Engineer: The target is a DUF3019 domain-containing protein from Pseudoalteromonas.

Target sequence: MNKYLFGFLLAPTLTFAASNNPNFIVKPQQCVALEQGQECFIDVSVNWQVSDEGNFCLFANETRLHCWQRNNRGQWKSELVMTDDVVMSLKNSSDKVIFSDKVKYAWIYKKRKSKAVRWRMF

Starting minibinder: GFSEEEFEELMEYVRRYYRKYGYNYESPEEILDALEYDYRYLRERGDHAEAYEYAYVIYEIVQYLQ

A model of the two together, with the target as the first chain:
């Protein structure tokens, strides 16, 4: 059986950070790179809701990702590539930030890839 | 961070996971090597969603052991 078909995520002891705002849910809250400076690929999902309809746009830092017209809720999913923290924000038509949350960039090893030999591979 | 009990539960979960596929890893070092190998394999294939799961577990183990 190919172990890569069924995902590893079912570990019972892992506690992931919960969203702090039920009206703006950004998942996951962190992208972990094996080495500092390495591009970290993450599938990000955003769910938002507000009381009143309006025109809203979702941003990653200063980059506009998606807009909704005459809506009071939305969902967005895409792959991000990160080498630093990314601020996800929902802005209204007046460019006012309604919600904001951060996806953290973390790394495990600072300089482990300086061509160290790995015994398991031999 | 993890308590000692939480860490041992994670380690046993990972041991059982690999045992299902015929691998008998015991020490944290063996487990990290296996996880890192699988992480790199998945990353090279562009399977970033699953690779993320491995990176996260590696991160938690390394944080505990430091």
């Amino acid at each position: 059986m190919n172990k890569y078909l069924f995902g590893f995520l079912l570990a019972p002891t892992l506690t992931f950070a919960a969203s702090n705002n039920p009206n703006f849910i950004v998942k996951p809250q962190q992208c972990v790179a094996l080495e500092q400076g390495q591009e970290c690929f993450i599938d990000v999902s955003v769910n938002w809701q507000v009381s009143d309809e309006g025109n809203f746009c979702l941003f990653a830092n200063e980059t506009r990702l998606h807009c909704w017209q005459r809506n009071n809720r939305g969902q967005w999913k895409s792959e991000l590539v990160m080498t630093d923290d990314v601020v996800m924000s929902l802005k209204n038509s007046s460019d006012k930030v309604i919600f904001s949350d951060k996806v953290k960039y973390a790394w495990i090893y600072k300089k482990r890839k300086s061509k160290a030999v790995r015994w398991r591979m031999f | 961070g993890f308590s000692e009990e939480e860490f041992e539960e994670l380690m046993e979960y990972v041991r059982r996971y690999y045992r299902k596929y015929g691998y008998n890893y015991e020490s944290p070092e063996e487990i990290l090597d296996a996880l890192e190998y699988d992480y790199r394999y998945l990353r090279e294939r562009g399977d970033h969603a699953e690779a993320y799961e491995y990176a996260y577990v590696i991160y938690e183990i390394v944080q505990y052991l430091q």

Analyst: The structures and binding effects, however plausible, are computed predictions rather than measurements.

Engineer: What does the first step, Y17R/H48Y/V57I, do?

Analyst: Predicted affinity is much lower. In the starting binder, Tyr17 on helix 1 and Val57 on helix 3 rest against target Phe8, while His48 meets target Phe41. The variant has no reliable modelled placement, so its contacts cannot tell us which edit is responsible.

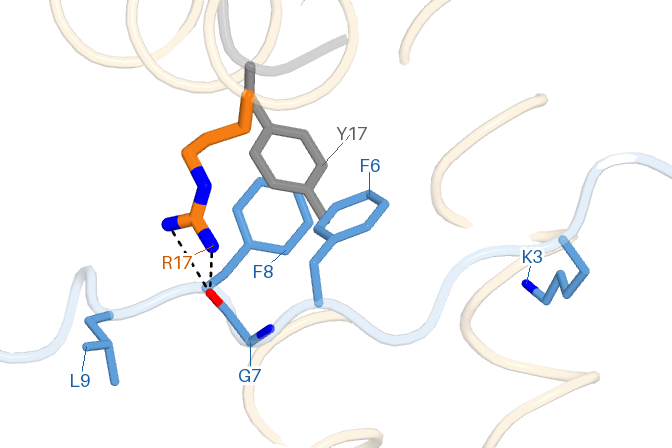
Y17R is shown near target Gly7 and Phe8, with the old side chain gray, the new one orange and target residues blue. Each close-up shows one of several predicted models, with close polar atoms joined by dashes; only those that persist from model to model count as bonds in the text.

Engineer: And Y23W/E36Y/E60Y, again from the start?

Analyst: This is strongly disfavored by the calculation. Binder Glu36 on helix 2 hydrogen-bonds to target Tyr109, whereas Tyr23 and Glu60 only graze the target. Losing that carboxylate may matter, but three larger side chains arrive together, and no dependable complex emerges.

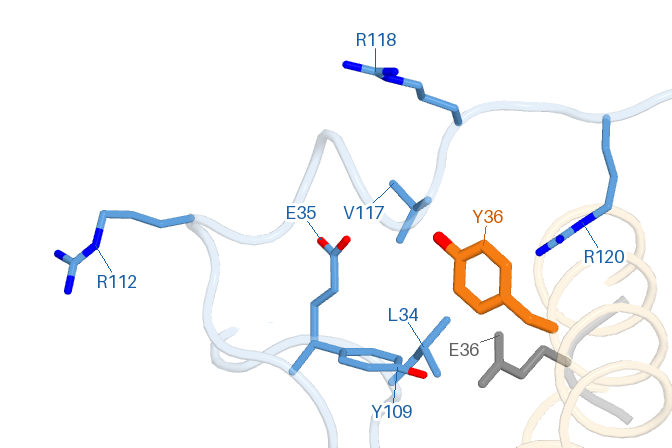
E36Y is shown with target Leu34, Tyr109 and Arg112.

Engineer: How does L10K/Y17R/Y23M fare?

Analyst: Predicted binding is essentially unchanged, so the start remains the parent sequence. Binder position 10 switches from target Leu14 to target Leu10. Arg17 keeps the contact with target Phe8 and adds a hydrogen bond to the Gly7 backbone, while binder Tyr13 leaves Phe8 and Met23 finds no lasting partner. The gains and losses may cancel.

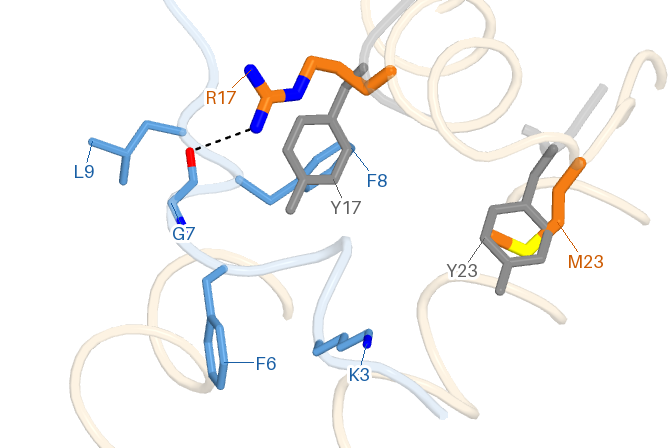
Y17R and Y23M appear with target Lys3, Gly7 and Phe8.

Engineer: What about H48V alone, on helix 3?

Analyst: Predicted affinity decreases sharply. His48 lies against target Phe41, and with valine the binder cannot be placed with confidence. A short, branched side chain may be a poorer partner for that ring, and valine also tends to suit helices less well.

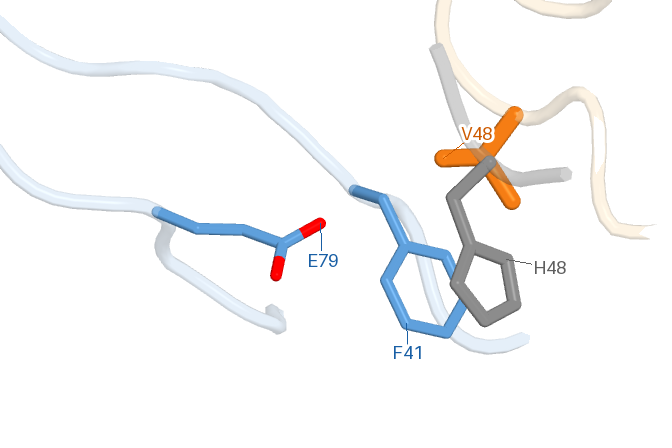
H48V is drawn beside target Phe41 and Glu79.

Engineer: And Y52H, one turn along that helix?

Analyst: Predicted binding is improved, and this becomes the parent sequence. Tyr52 touches target Ile42 and hydrogen-bonds to the Gln30 backbone. His52 keeps Ile42, settles against target Cys31 and Val32, and bonds to the Val32 backbone instead. The smaller polar ring seems to fit this strand better. Elsewhere, binder Glu60 gains target Leu14, and binder Tyr13 loses Phe8.

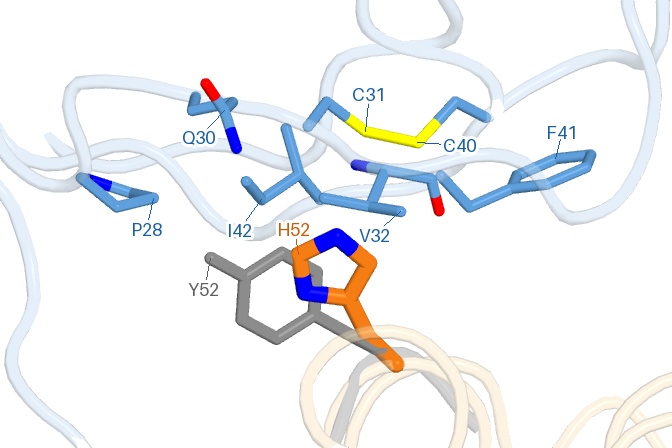
Y52H is shown among target Gln30, Cys31, Val32 and Ile42.

Engineer: What happens with L32F/E53G/E60D?

Analyst: The step is computed to be very unfavorable. The binder shifts, and Phe32 on helix 2 reaches target Tyr109, Arg118 and Phe122, where leucine only brushes Tyr109. The shorter Asp60 loses target Leu14, however, and Gly53 may destabilize helix 3. New contacts at one position do not guarantee a better interface.

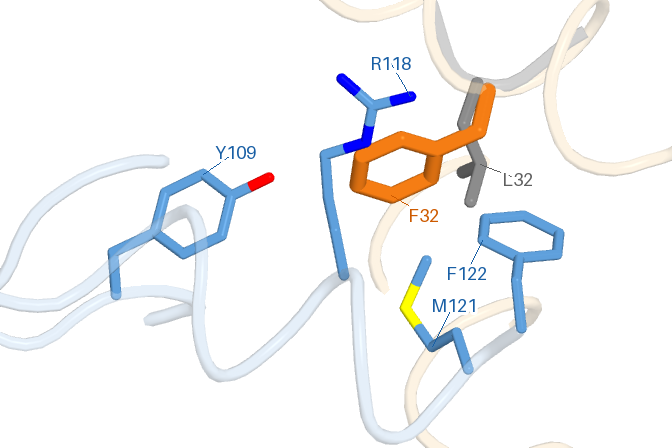
L32F is shown with target Tyr109, Arg118 and Phe122, with the old binder laid onto the new pose.

Engineer: How about F2M/Y39H/R40D?

Analyst: Predicted affinity is higher, and all three edits carry forward. On helix 2, Arg40 leans on target Leu34, whereas Asp40 forms a salt bridge with target Arg112. Binder Glu36 and Asp33 also gain bridges, to target Arg112 and Arg118 respectively. His39 keeps target Leu34 but drops tyrosine's hydrogen bond to Gln38, and Met2 retains little of phenylalanine's contact with target Thr13 and Leu14. Better charge matching is a plausible cause, though no edit is isolated.

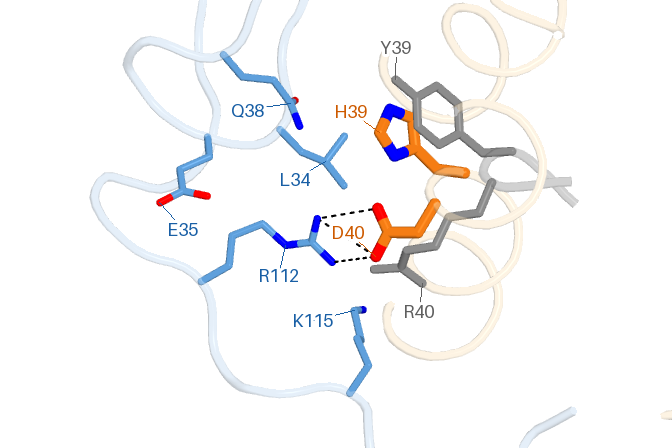
Y39H and R40D appear with target Leu34, Gln38 and Arg112.

Engineer: What does D38R/Y56E do on that background?

Analyst: Predicted affinity increases, making this the parent sequence. The contacts do not readily explain why. Arg38 on helix 2 gives up aspartate's hydrogen bond to target Tyr4, and Glu56 on helix 3 gives up tyrosine's packing against target Phe16. Binder Met2 and Tyr23 gain target Leu14 and Met121 respectively, but other contacts disappear, including the bridge from binder Asp33 to Arg118.

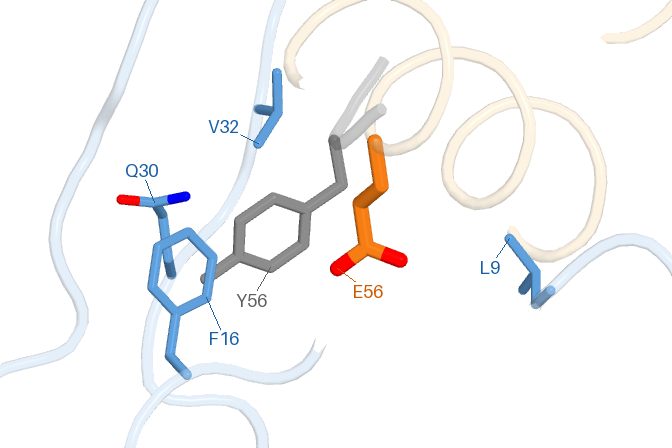
Y56E is drawn with target Phe16, Gln30 and Val32.

Engineer: And H39Y/H52I?

Analyst: Predicted binding is greatly reduced. Tyr39 recovers its hydrogen bond to target Gln38, but Ile52 only skims the patch around target Cys31 and Val32, and its side chain cannot hydrogen-bond to the backbone there. Losing His52 is the likelier cause, although the edits come as a pair.

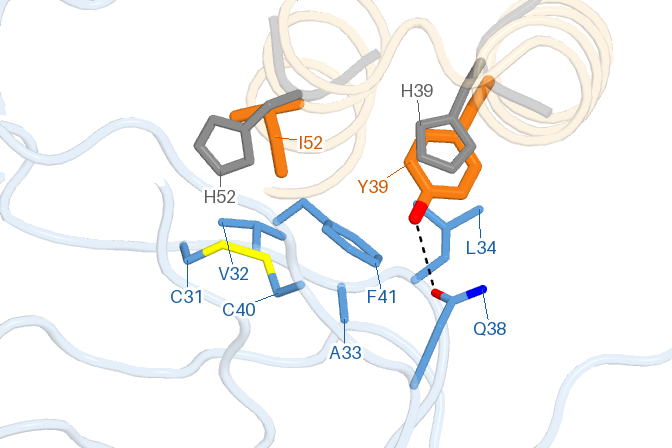
H52I and H39Y are shown with target Cys31, Val32, Leu34 and Gln38.

Engineer: What about H39K by itself?

Analyst: The calculation strongly disfavors it, and gives no trustworthy arrangement of the complex. Both histidine and tyrosine at this position lie against target Leu34, so a ring may suit it better than a flexible, charged chain. Repulsion from target Arg112 is another possibility.

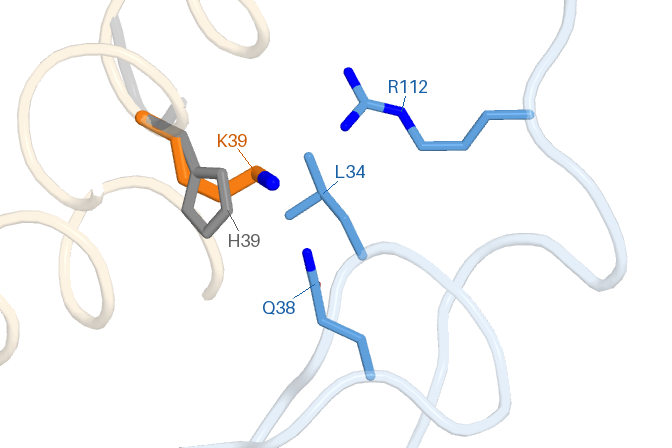
H39K is shown near target Leu34, Gln38 and Arg112, with the variant laid onto the earlier design's pose.

Engineer: How does D33E/D40Y/H48V compare?

Analyst: Predicted affinity is far lower than for the parent sequence. Glu33 loses aspartate's salt bridge to target Lys115, and Tyr40 trades the bridge to target Arg112 for contact with Leu34. Val48 still touches target Phe41 here, but that edit is unfavorable alone in the starting binder, so the lost bridges may be only part of the cause.

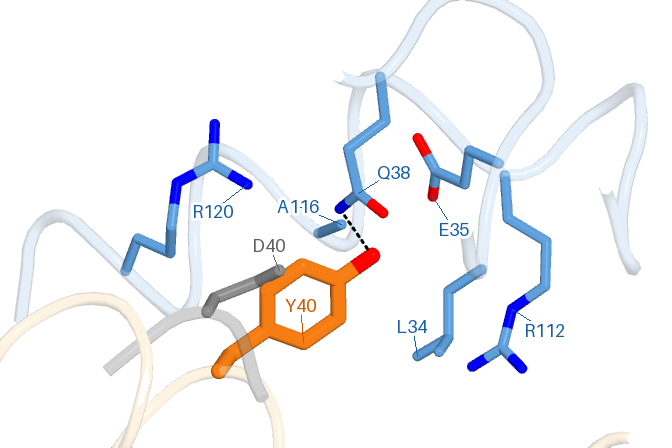
D40Y appears with target Leu34 and Arg112.

Engineer: And Y25V/Y37I, in a loop and helix 2?

Analyst: Predicted binding is about the same, and neither edit is kept. Tyr37 spreads across target Arg118, Trp119, Met121 and Phe122, while Ile37 makes only glancing contacts. Position 25 contributes little contact either way. The binder shifts, bringing its Tyr13 to target Leu5 and its Tyr23 to target Arg120, which may compensate.

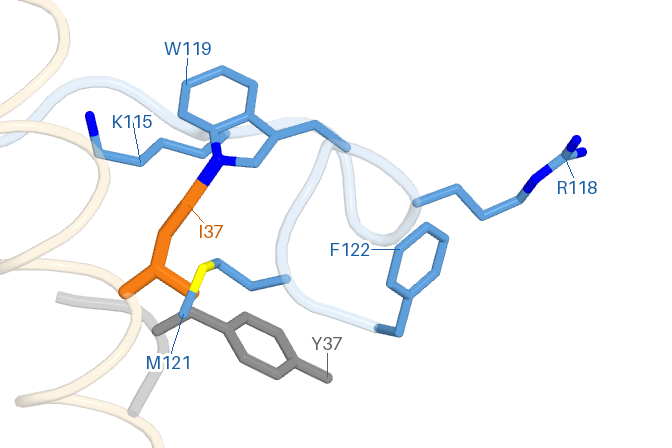
Y37I is drawn with target Arg118, Trp119, Met121 and Phe122.

Engineer: What does H52S do?

Analyst: It is computed to be unfavorable. Ser52 lacks histidine's packing against target Cys31 and Val32 and its backbone hydrogen bond, and scarcely reaches target Phe41 and Ile42. Polarity alone seems insufficient. Set beside tyrosine and isoleucine, this suggests that the site rewards histidine's combination of size and hydrogen bonding.

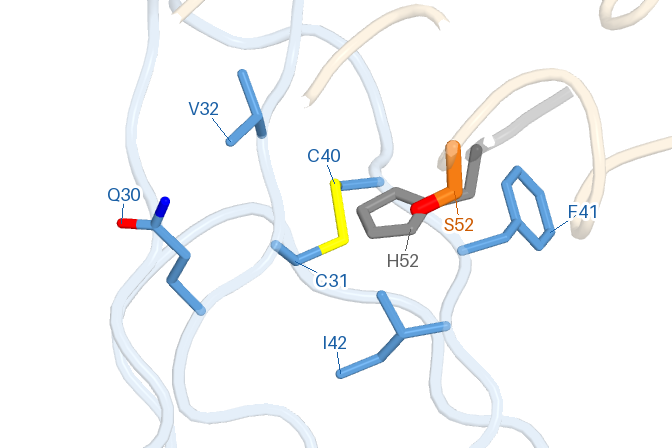
H52S is shown among target Cys31, Val32, Phe41 and Ile42.

Engineer: How about Y17L/D40L?

Analyst: Predicted affinity decreases. In a shifted complex, Leu17 meets target Leu9, where tyrosine only grazes Leu5, and Leu40 meets target Trp119. Target Arg112 loses its salt bridges to both binder Asp40 and Glu36, and the new hydrophobic contacts apparently do not make up for them.

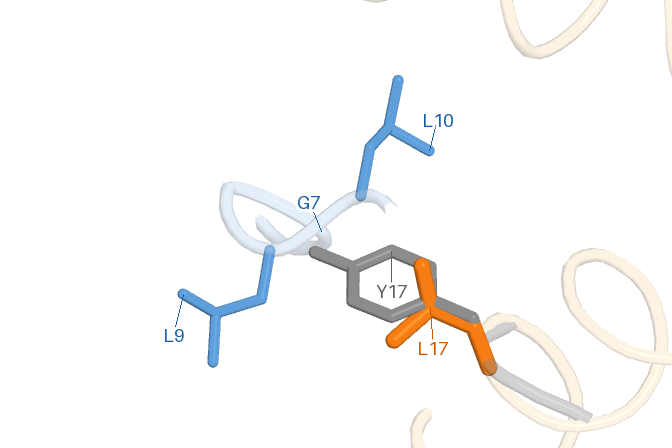
Y17L appears with target Gly7, Leu9 and Leu10, with the old binder laid onto the new pose.

Engineer: And the single edit H48R?

Analyst: It is computed to be roughly neutral, so His48 stays. Arg48 preserves the contact with target Phe41 and adds a salt bridge to target Glu79. Its long chain and flat end may cover the ring in a way valine cannot, while the cost of stripping water from the charges may offset the bridge.

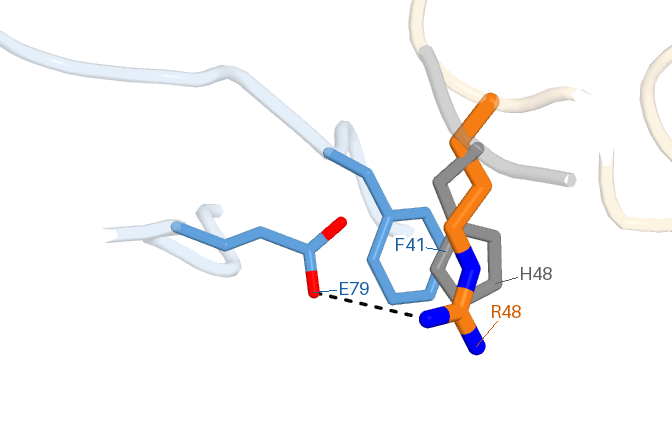
H48R is drawn beside target Phe41 and Glu79.

Engineer: What about E50Q, also on helix 3?

Analyst: Predicted affinity hardly moves, and the parent sequence stands. Glu50 has no persistent partner on the target, and Gln50 only brushes target Phe8. The charge at this peripheral position seems to matter little.

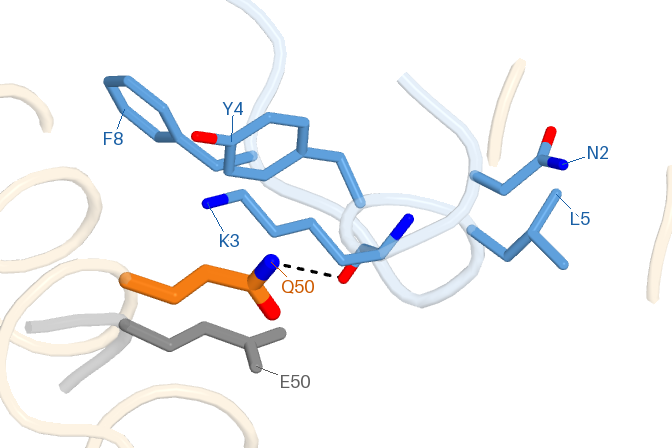
E50Q is shown with target Lys3, Tyr4 and Phe8.

Engineer: How does K20E/E53Y fare?

Analyst: Predicted binding is effectively unchanged, and the edits are not carried forward. Position 20 on helix 1 makes no lasting target contact with either charge. Tyr53 rests on target Phe6, as Glu53 does, so the ring brings no new partner.

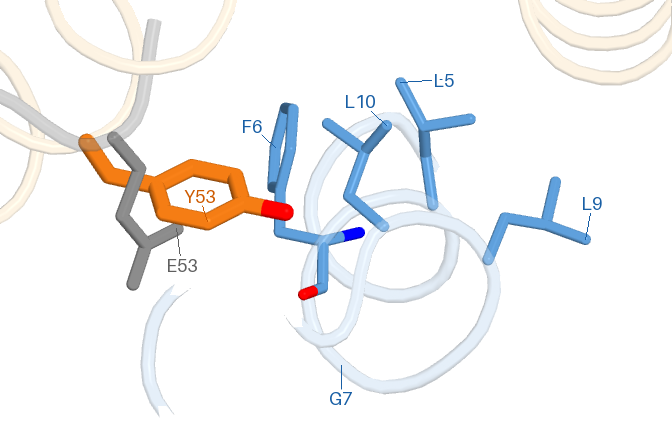
E53Y appears with target Leu5, Phe6 and Leu9.

Engineer: And Y13G/Y23F?

Analyst: Predicted affinity stays about level, leaving the parent sequence in place. Gly13 gives up tyrosine's contact with target Phe8. In the binder's loop, Phe23 loses the packing and backbone hydrogen bond to target Met121 and lies against Phe122 instead. Binder Tyr54 gains target Phe6, which may help balance the losses.

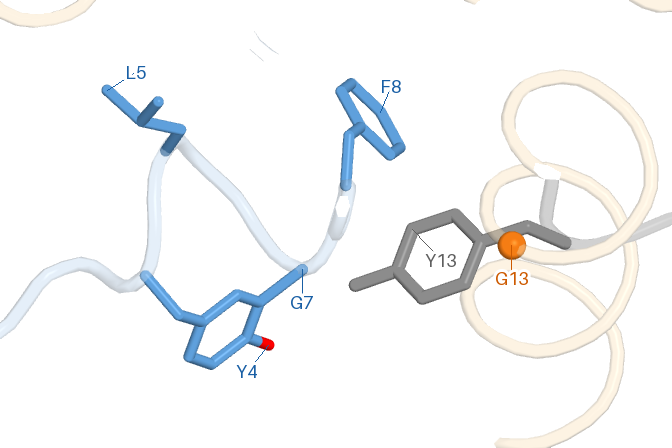
Y13G is drawn with target Leu5, Gly7 and Phe8.

Engineer: Which design is best overall?

Analyst: The one carrying F2M/D38R/Y39H/R40D/Y52H/Y56E. Its predicted affinity is far higher than the starting binder's, and its interface is modelled with confidence.

Final sequence: GMSEEEFEELMEYVRRYYRKYGYNYESPEEILDALEYRHDYLRERGDHAEAHEYAEVIYEIVQYLQ

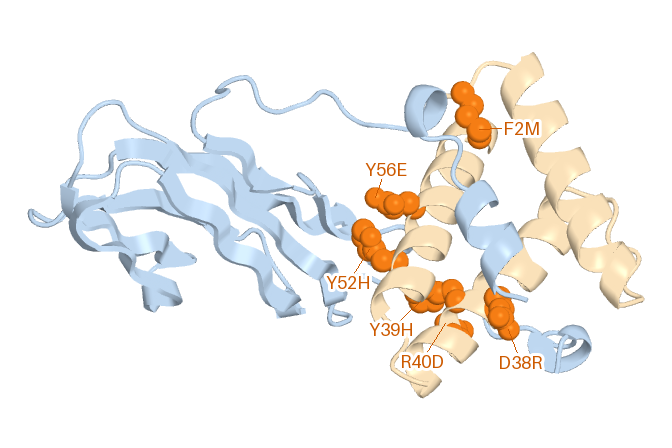
The whole final complex is shown with the target pale blue, the binder pale orange and the side chains that differ from the start as orange spheres.

Engineer: What does this target want from a binder?

Analyst: On helix 3, the predictions favor histidine at position 52, fitted against target Cys31, Val32 and Ile42 with a hydrogen bond to the backbone. Histidine or arginine suits position 48, beside target Phe41. Binder Ala55, Ile58, Tyr59 and Val62 cover the hydrophobic surface of target Val32, Leu34, Ile108 and Tyr109, though no step tests them.

On helix 2, they favor acidic side chains at 33, 36 and 40, facing target Arg112 and Lys115, and a ring such as histidine at 39, against target Leu34. The evidence for the acids comes from combined edits, as does that for Met2, Arg38 and Glu56.

Binder positions 13, 20, 25, 37 and 50 tolerate the replacements tried, without predicted gain. The calculation disfavors valine at 48, lysine at 39 and serine at 52, along with combinations that replace Asp40 with an uncharged, bulkier side chain.